# Side-chain swaps in a nanobody against a DUF3067 protein

The starting design is a nanobody that sits across the helices and strands of its target, a DUF3067 domain-containing protein.

Target sequence: MTGEDLRQLLLNKWGRSYDVQLRRTQGKIFLQVMWKYLEQASFPLSEAEYKAHLDSIASYLNEFGGVGQVRTYITQTRDRPRLGKAVSIPLDLGERASEWLL

Starting nanobody: EVQLVESGGGVVQPGGSLRLSCAASGSGISVFIMYWYRQAAGIERELIATITIRGRTTYVDSVKGRFTISRDNSENTMYLQMNSLRAEDTGLYYCAAFILPDDLFSLYWGQGTLVTVSS

Modelled complex:
């Protein structure tokens, strides 16, 4: 998976290049699809910065085997990002991912 | 506070070599992936090499066999050895790193170091 593949997954599902955050909470890793998106005038990143950010997230998913979980969750969810409520994808990346973060 | 500092840029003749360094600093940081980007005048930044915390590397085709990325995890420092330099390698070289300083992973950027390849 590349960052462009991840962007296309968001576009195919919801029609917008949503901001994506990778977050650790209480030792667990979540991929959060946020409600802000690139196409909106107030979005804080340039297109180049957004692409670089998504490439970094995709690289993390590739390294720890999270790609399939992300595709499946986004494909199946009935939720969409909305103001104040991200789509939060819990990632089961195994103990090796936790080991690198400690 | 997280900072990336590049060094090693300069002027070199075609066929020459340079070694760039990038040090990531900050309290309690985990540096997952480090990157070298370059930007020629009037062109978007181009990713040229990556290295993960496990040492897995990638390169764009235009630099394969000429550039070598490496990292020292104990110092959170990466290097780019650039050999057989060409005029088209001229540009501003940026270090970037995907870092977890708190609970949110973020991509951080250095200020860039200039590489000029001229005869």
């Amino acid at each position: 998976m590349t960052g462009e593949d991840l962007r296309q997954l968001l576009l195919n599902k919801w029609g917008r290049s949503y901001d994506v955050q990778l977050r650790r909470t209480q030792g667990k890793i979540f991929l959060q699809v946020m409600w802000k998106y690139l196409e909106q005038a107030s979005f804080p990143l340039s297109e180049a910065e957004y692409k670089a950010h998504l490439d970094s997230i995709a690289s993390y998913l590739n390294e720890f085997g999270g790609v399939g979980q992300v595709r499946t969750y986004i494909t199946q969810t009935r939720d969409r990002p909305r103001l104040g409520k991200a789509v939060s994808i819990p990632l089961d990346l195994g103990e090796r991912a936790s080991e690198w973060l400690l | 506070e997280v900072q990336l500092v590049e060094s090693g840029g300069g002027v070199v003749q075609p066929g020459g070599s340079l070694r760039l360094s990038c040090a990531a600093s900050g309290s309690g940081i985990s540096v997952f992936i480090m990157y070298w980007y370059r930007q020629a005048a009037g062109i978007e930044r181009e990713l040229i090499a990556t290295i993960t915390i496990r040492g897995r590397t990638t390169y764009v085709d235009s630099v394969k066999g000429r550039f070598t990325i490496s990292r020292d995890n104990s110092e959170n420092t990466m290097y780019l050895q650039m050999n057989s330099l060409r005029a088209e390698d001229t540009g501003l070289y940026y270090c970037a790193a995907f870092i977890l300083p708190d609970d949110l992973f973020s991509l951080y950027w250095g200020q860039g170091t200039l590489v000029t390849v001229s005869s």

The nanobody's CDR3 loop pairs backbone to backbone with target strand residues Leu22 and Arg24. CDR1 lies against the target helix bearing Ser56 and Tyr60, while CDR2 surrounds target Glu63. Numbering is sequential along each chain, not by an antibody scheme.

All structures and outcomes here are model predictions, and experiments might disagree. Each design modifies the baseline, meaning the best design so far.

## Serine 30 to tyrosine, isoleucine 53 to tryptophan, leucine 100 to tryptophan

Binder Ser30 grazes target Trp100 and Leu101, Ile53 rests on target Trp100, and Leu100 meets target Arg24 and Leu101. Are these swaps predicted to strengthen or weaken binding?

They are predicted to weaken it. The nanobody cannot be placed reliably, so no contacts explain the loss, though crowding by the larger rings is plausible.

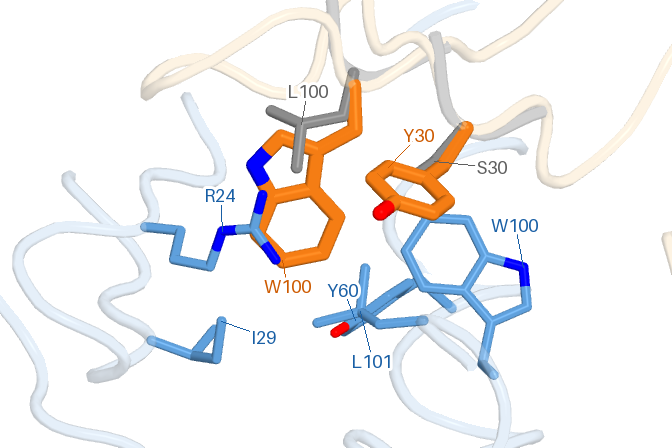
Leucine 100 to tryptophan and serine 30 to tyrosine (old gray, new orange), with target Arg24, Trp100 and Leu101 (blue). Only one of the repeated predictions is pictured each time, with dashes for its possible hydrogen bonds; some don't hold up in repeat predictions, and the text doesn't count them.

## Serine 30 to arginine, glycine 55 to leucine, phenylalanine 105 to tyrosine

Binder Ser30 only skims the target, and Gly55 has no steady contact. Phe105 nestles among target Leu22, Ile29, Tyr60 and Leu101. Is this design worth pursuing?

Yes, it is predicted to bind better and becomes the baseline. Arg30 reaches target Leu101, Leu55 stays free, and Tyr105 retains target Leu22 and Tyr60. Arginine's reach may help, but no swap can be credited individually.

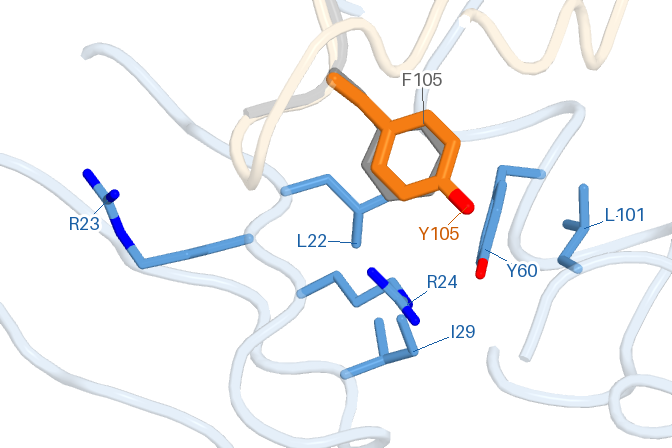
Phenylalanine 105 to tyrosine, with target Leu22, Ile29 and Tyr60.

## Threonine 57 to isoleucine

Binder Thr57, in CDR2, makes no lasting target contact. Is this swap expected to increase affinity?

No; essentially no change is expected, and the baseline stands. Isoleucine also finds no partner, which probably explains its neutrality.

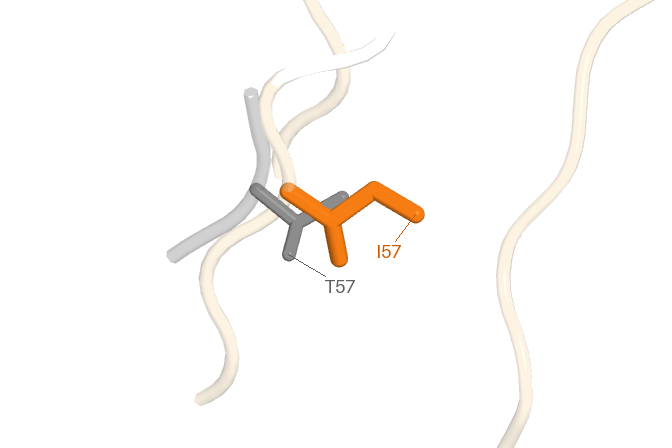
Threonine 57 to isoleucine, with no target residue close enough to draw.

## Aspartate 103 to glutamate

Binder Asp103 forms a salt bridge with target Arg23 and a backbone hydrogen bond with target Arg24. Is the longer acid predicted to strengthen or weaken binding?

It is predicted to strengthen it, and is carried forward. Glu103 keeps the backbone bond but loses the salt bridge. Binder Ile33 gains target Ser59, while binder Phe98 leaves target Tyr60. These contacts do not readily explain the gain.

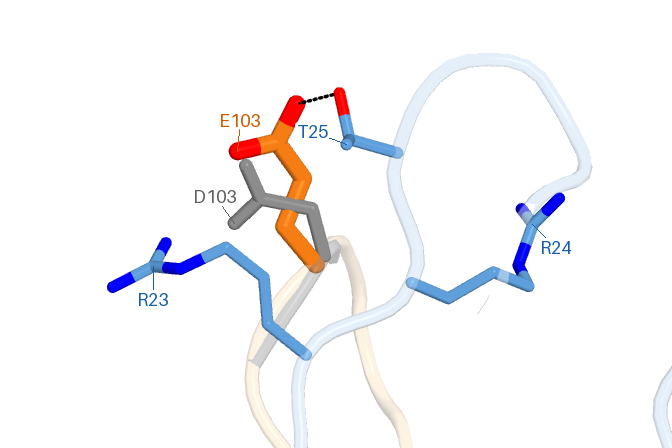
Aspartate 103 to glutamate, with target Arg23, Arg24 and Thr25.

## Proline 101 to lysine, tyrosine 105 to phenylalanine

Binder Pro101 has no steady partner, while Tyr105 touches target Leu22, Tyr60 and Leu101 in this baseline. Is the pair worth pursuing?

Yes, modelled binding improves, and both swaps join the baseline. Lys101 stays free, Phe105 contacts target Leu22, Arg23, Ile29 and Tyr60, and binder Glu103 gains a salt bridge with target Arg24. Shedding the hydroxyl may suit this largely nonpolar patch, or removing proline may relax the loop.

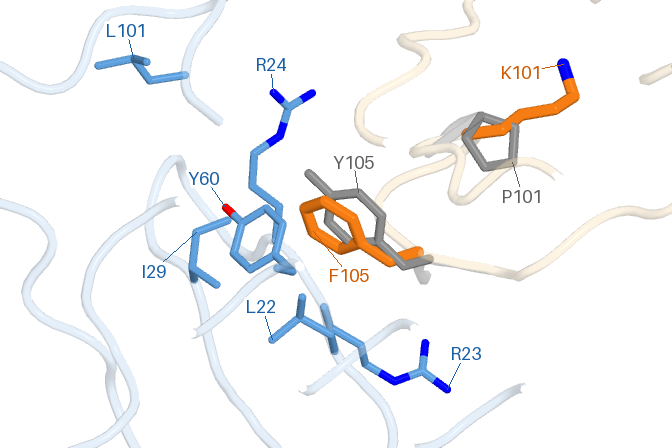
Tyrosine 105 to phenylalanine and proline 101 to lysine, with target Leu22, Ile29 and Tyr60.

## Arginine 56 to leucine, leucine 104 to serine

Binder Arg56 pairs its charge with target Glu63, and Leu104 leans on target Arg23. Are these swaps expected to increase affinity?

No; a decrease is expected. Leu56 only brushes target Glu63, and Ser104 hardly reaches the strand. The lost salt bridge, the lost packing or both could be responsible.

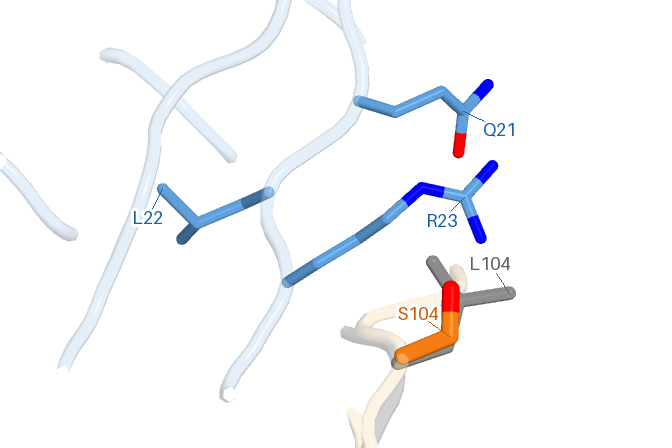
Leucine 104 to serine, with target Gln21, Leu22 and Arg23.

## Arginine 56 to tyrosine, glutamate 103 to valine

Binder Arg56 and Glu103 form salt bridges with target Glu63 and Arg24, respectively. Is this design predicted to strengthen or weaken binding?

It is predicted to weaken it. Tyr56 lies against target Glu63 and Val103 keeps the backbone bond, but these contacts apparently cannot replace the charge pairs.

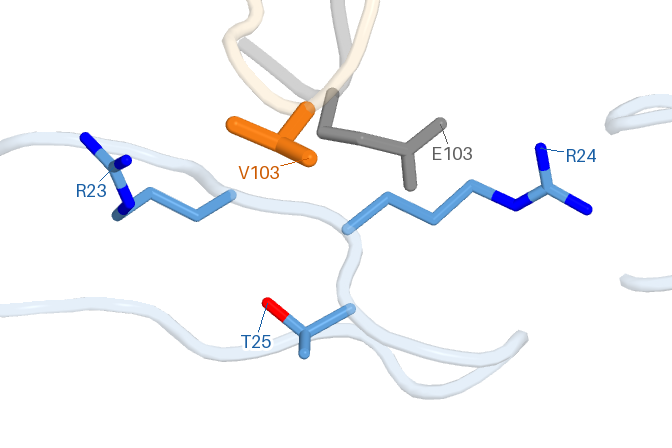
Glutamate 103 to valine, with target Arg23, Arg24 and Thr25.

## Arginine 30 to phenylalanine, phenylalanine 98 to serine, leucine 104 to tryptophan

Binder Arg30 hydrogen-bonds to the backbone of target Trp100. Phe98 spans target Leu22, Ser56, Ile57 and Tyr60, and Leu104 meets target Arg23. Is this design worth pursuing?

No, predicted binding is far worse. Phe30 settles on target Trp100 and Leu101, and Trp104 on target Gln21 and Arg23, but Ser98 merely grazes target Ser56. Binder Glu103 also loses its salt bridge. A gap where Phe98 joined strand and helix is a likely contributor, though that swap is not tested alone.

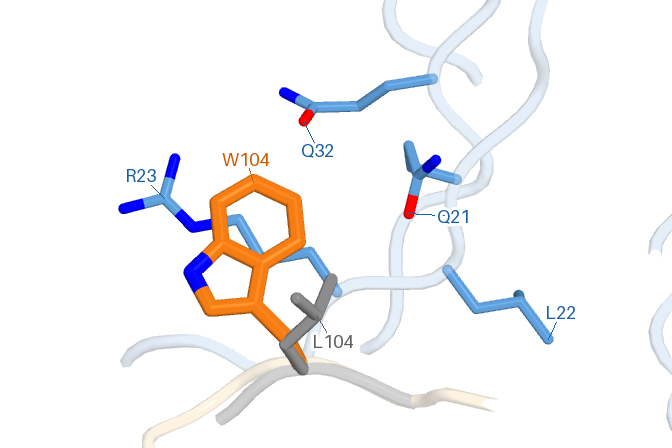
Leucine 104 to tryptophan, with target Gln21, Arg23 and Gln32.

## Arginine 30 to asparagine, arginine 54 to leucine, glutamate 103 to aspartate

Binder Arg30 bonds to target Trp100's backbone, while Arg54 and Glu103 form salt bridges with target Glu63 and Arg24, respectively. Are these swaps expected to increase affinity?

No; a decrease is expected. Asp103 preserves its contacts, but Asn30 scarcely reaches target Leu101. Leu54 still touches target Glu63 and Trp100 without arginine's salt bridge or hydrogen bond, so lost polar contacts may be the cost.

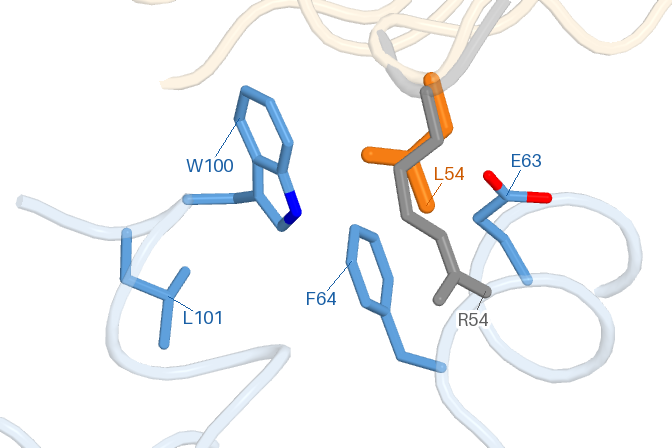
Arginine 54 to leucine, with target Glu63, Phe64 and Trp100.

## Isoleucine 53 to asparagine

Binder Ile53 rests against target Trp100. Is a polar replacement predicted to strengthen or weaken binding?

Neither; predicted binding stays about the same, and isoleucine remains. Asn53 only skims target Phe64 and Trp100. The original contact may matter little, or new packing by binder Arg56 and Leu107 may compensate.

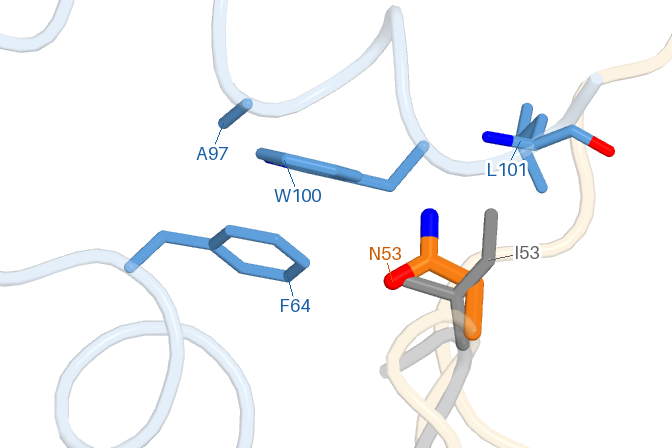
Isoleucine 53 to asparagine, with target Phe64 and Trp100.

## Phenylalanine 105 to serine

Binder Phe105 sits among target Leu22, Arg23, Ile29 and Tyr60. Is the serine design worth pursuing?

No, it is predicted to bind far worse. Ser105 keeps its backbone bond but touches only target Leu22, and binder Leu100 and Leu104 lose their strand contacts. This lone swap suggests that the ring both fills the patch and steadies CDR3.

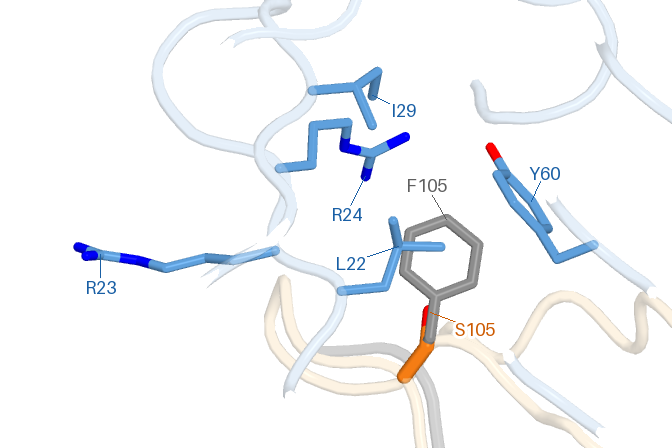
Phenylalanine 105 to serine, with target Leu22, Ile29 and Tyr60.

## Threonine 52 to valine, phenylalanine 105 to tyrosine

Binder Thr52 hydrogen-bonds to target Glu63, and Phe105 occupies the patch around target Leu22. Are these swaps expected to increase affinity?

No; a decrease is expected. Val52 touches target Glu63 but lacks a hydroxyl to bond with it. Tyr105 keeps the ring's contacts and adds a hydrogen bond to target Tyr60. Since tyrosine also appears in an earlier improved design, valine may carry the cost, but the effects cannot be separated.

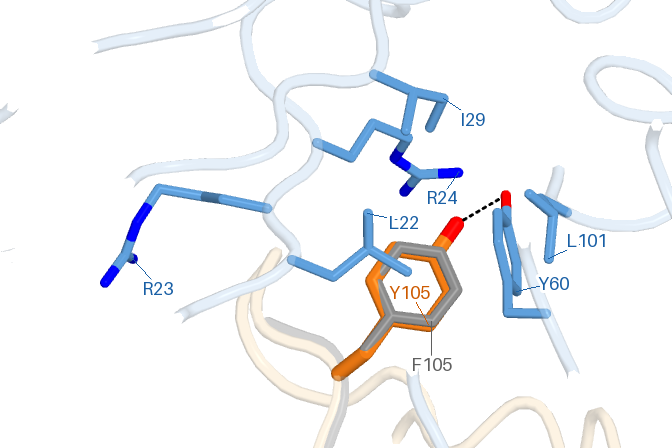
Phenylalanine 105 to tyrosine, with target Leu22, Tyr60 and Leu101.

## Arginine 30 to isoleucine

Binder Arg30 hydrogen-bonds to target Trp100's backbone. Is isoleucine predicted to strengthen or weaken binding?

Neither; predicted binding is about level, and the baseline keeps arginine. Ile30 only brushes target Arg24 and Trp100, suggesting that the hydrogen bond is dispensable.

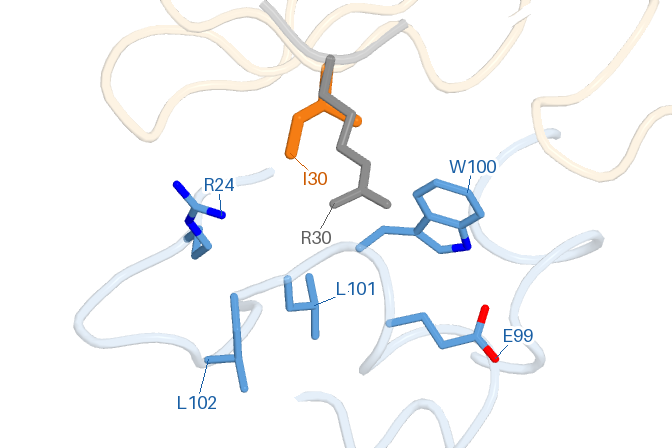
Arginine 30 to isoleucine, with target Arg24, Trp100 and Leu101.

## Tyrosine 35 to serine, phenylalanine 98 to asparagine, phenylalanine 105 to isoleucine

Binder Tyr35 hydrogen-bonds to target Ser56, while both phenylalanines contact target Leu22 and Tyr60. Is this design worth pursuing?

No, computed binding is far worse. Ser35 loses contact, Asn98 bonds to target Ser56, and Ile105 reaches only target Leu22. Removing these rings together probably hollows out the interface's core.

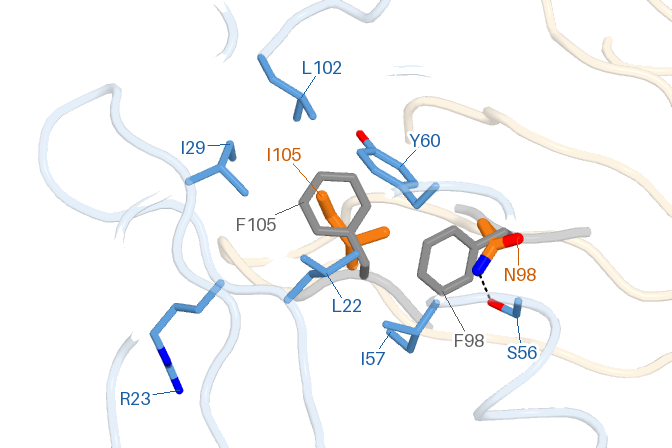
Phenylalanine 105 to isoleucine and phenylalanine 98 to asparagine, with target Leu22, Ser56 and Tyr60.

## Leucine 100 to tryptophan, glutamate 103 to tryptophan

Binder Leu100 and Glu103 both lie against target Arg24, with the glutamate forming a salt bridge. Are these swaps expected to increase affinity?

No; a large decrease is expected. The binder's Trp100 adds contacts with target Arg23 and Leu101, but Trp103 cannot form the salt bridge, and binder Ile33 loses the helix. The added bulk may shift the nanobody's seating.

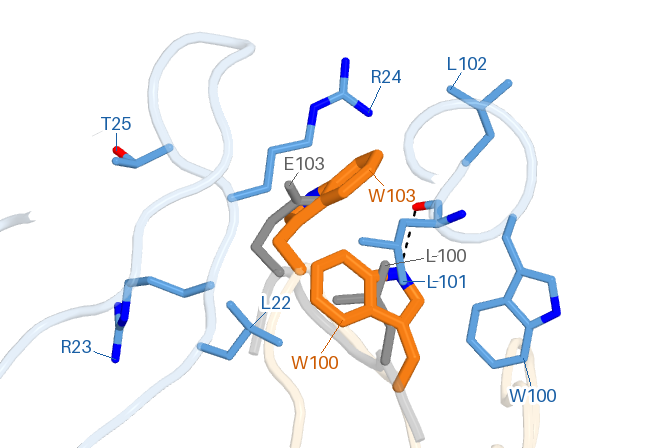
Glutamate 103 and leucine 100 to tryptophan, with target Arg23, Arg24 and Leu101.

## Arginine 54 to glutamate, leucine 100 to phenylalanine, phenylalanine 105 to valine

Binder Arg54 pairs with target Glu63, Leu100 touches target Arg24, and Phe105 links strand and helix. Is this design predicted to strengthen or weaken binding?

It is predicted to weaken it greatly. Glu54 finds target Arg96 but puts negative charge beside target Glu63, which binder Thr52 releases. Phe100 keeps target Arg24, while Val105 loses target Arg23, Ile29 and Tyr60. Repulsion and lost packing probably both contribute.

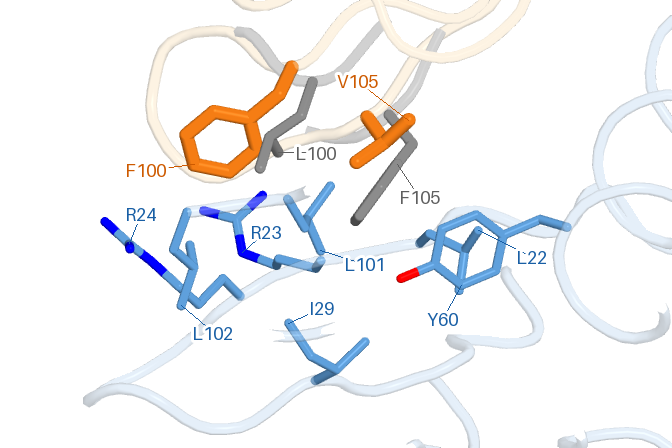
Phenylalanine 105 to valine and leucine 100 to phenylalanine, with target Leu22, Arg24 and Tyr60.

## The best design and what the target favors

The best design carries serine 30 to arginine, glycine 55 to leucine, proline 101 to lysine and aspartate 103 to glutamate. Its predicted binding is far better than the start's, with a confidently modelled interface.

Final nanobody: EVQLVESGGGVVQPGGSLRLSCAASGSGIRVFIMYWYRQAAGIERELIATITIRLRTTYVDSVKGRFTISRDNSENTMYLQMNSLRAEDTGLYYCAAFILKDELFSLYWGQGTLVTVSS

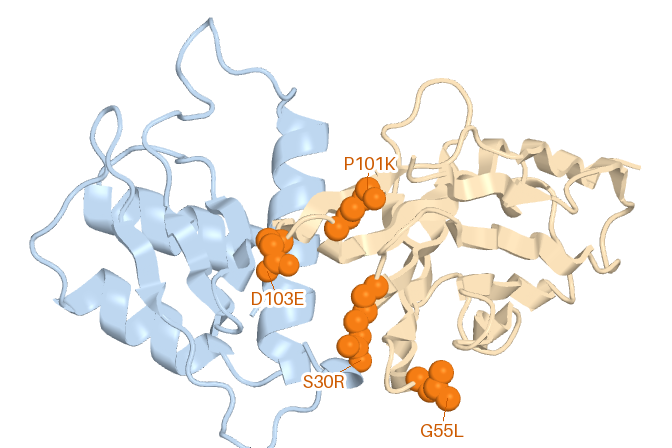
The final complex, with the target pale blue, the binder pale orange and side chains that differ from the start as orange spheres.

The predictions favor an aromatic core against target Leu22 and Tyr60. Binder Phe105 has the clearest support, while the case for Phe98 and Tyr35 rests on combined swaps. Combined swaps also favor binder Thr52, Arg54 and Arg56 as hydrogen-bonding and positive partners for target Glu63. Facing target Arg24, binder position 103 does best with an acid, preferably glutamate.

Binder positions 30, 53 and 57 tolerate the single swaps tried. The predictions disfavor designs that shrink the core rings, strip the salt bridges, put an acid beside target Glu63 or crowd binder positions 100 and 103 with tryptophan.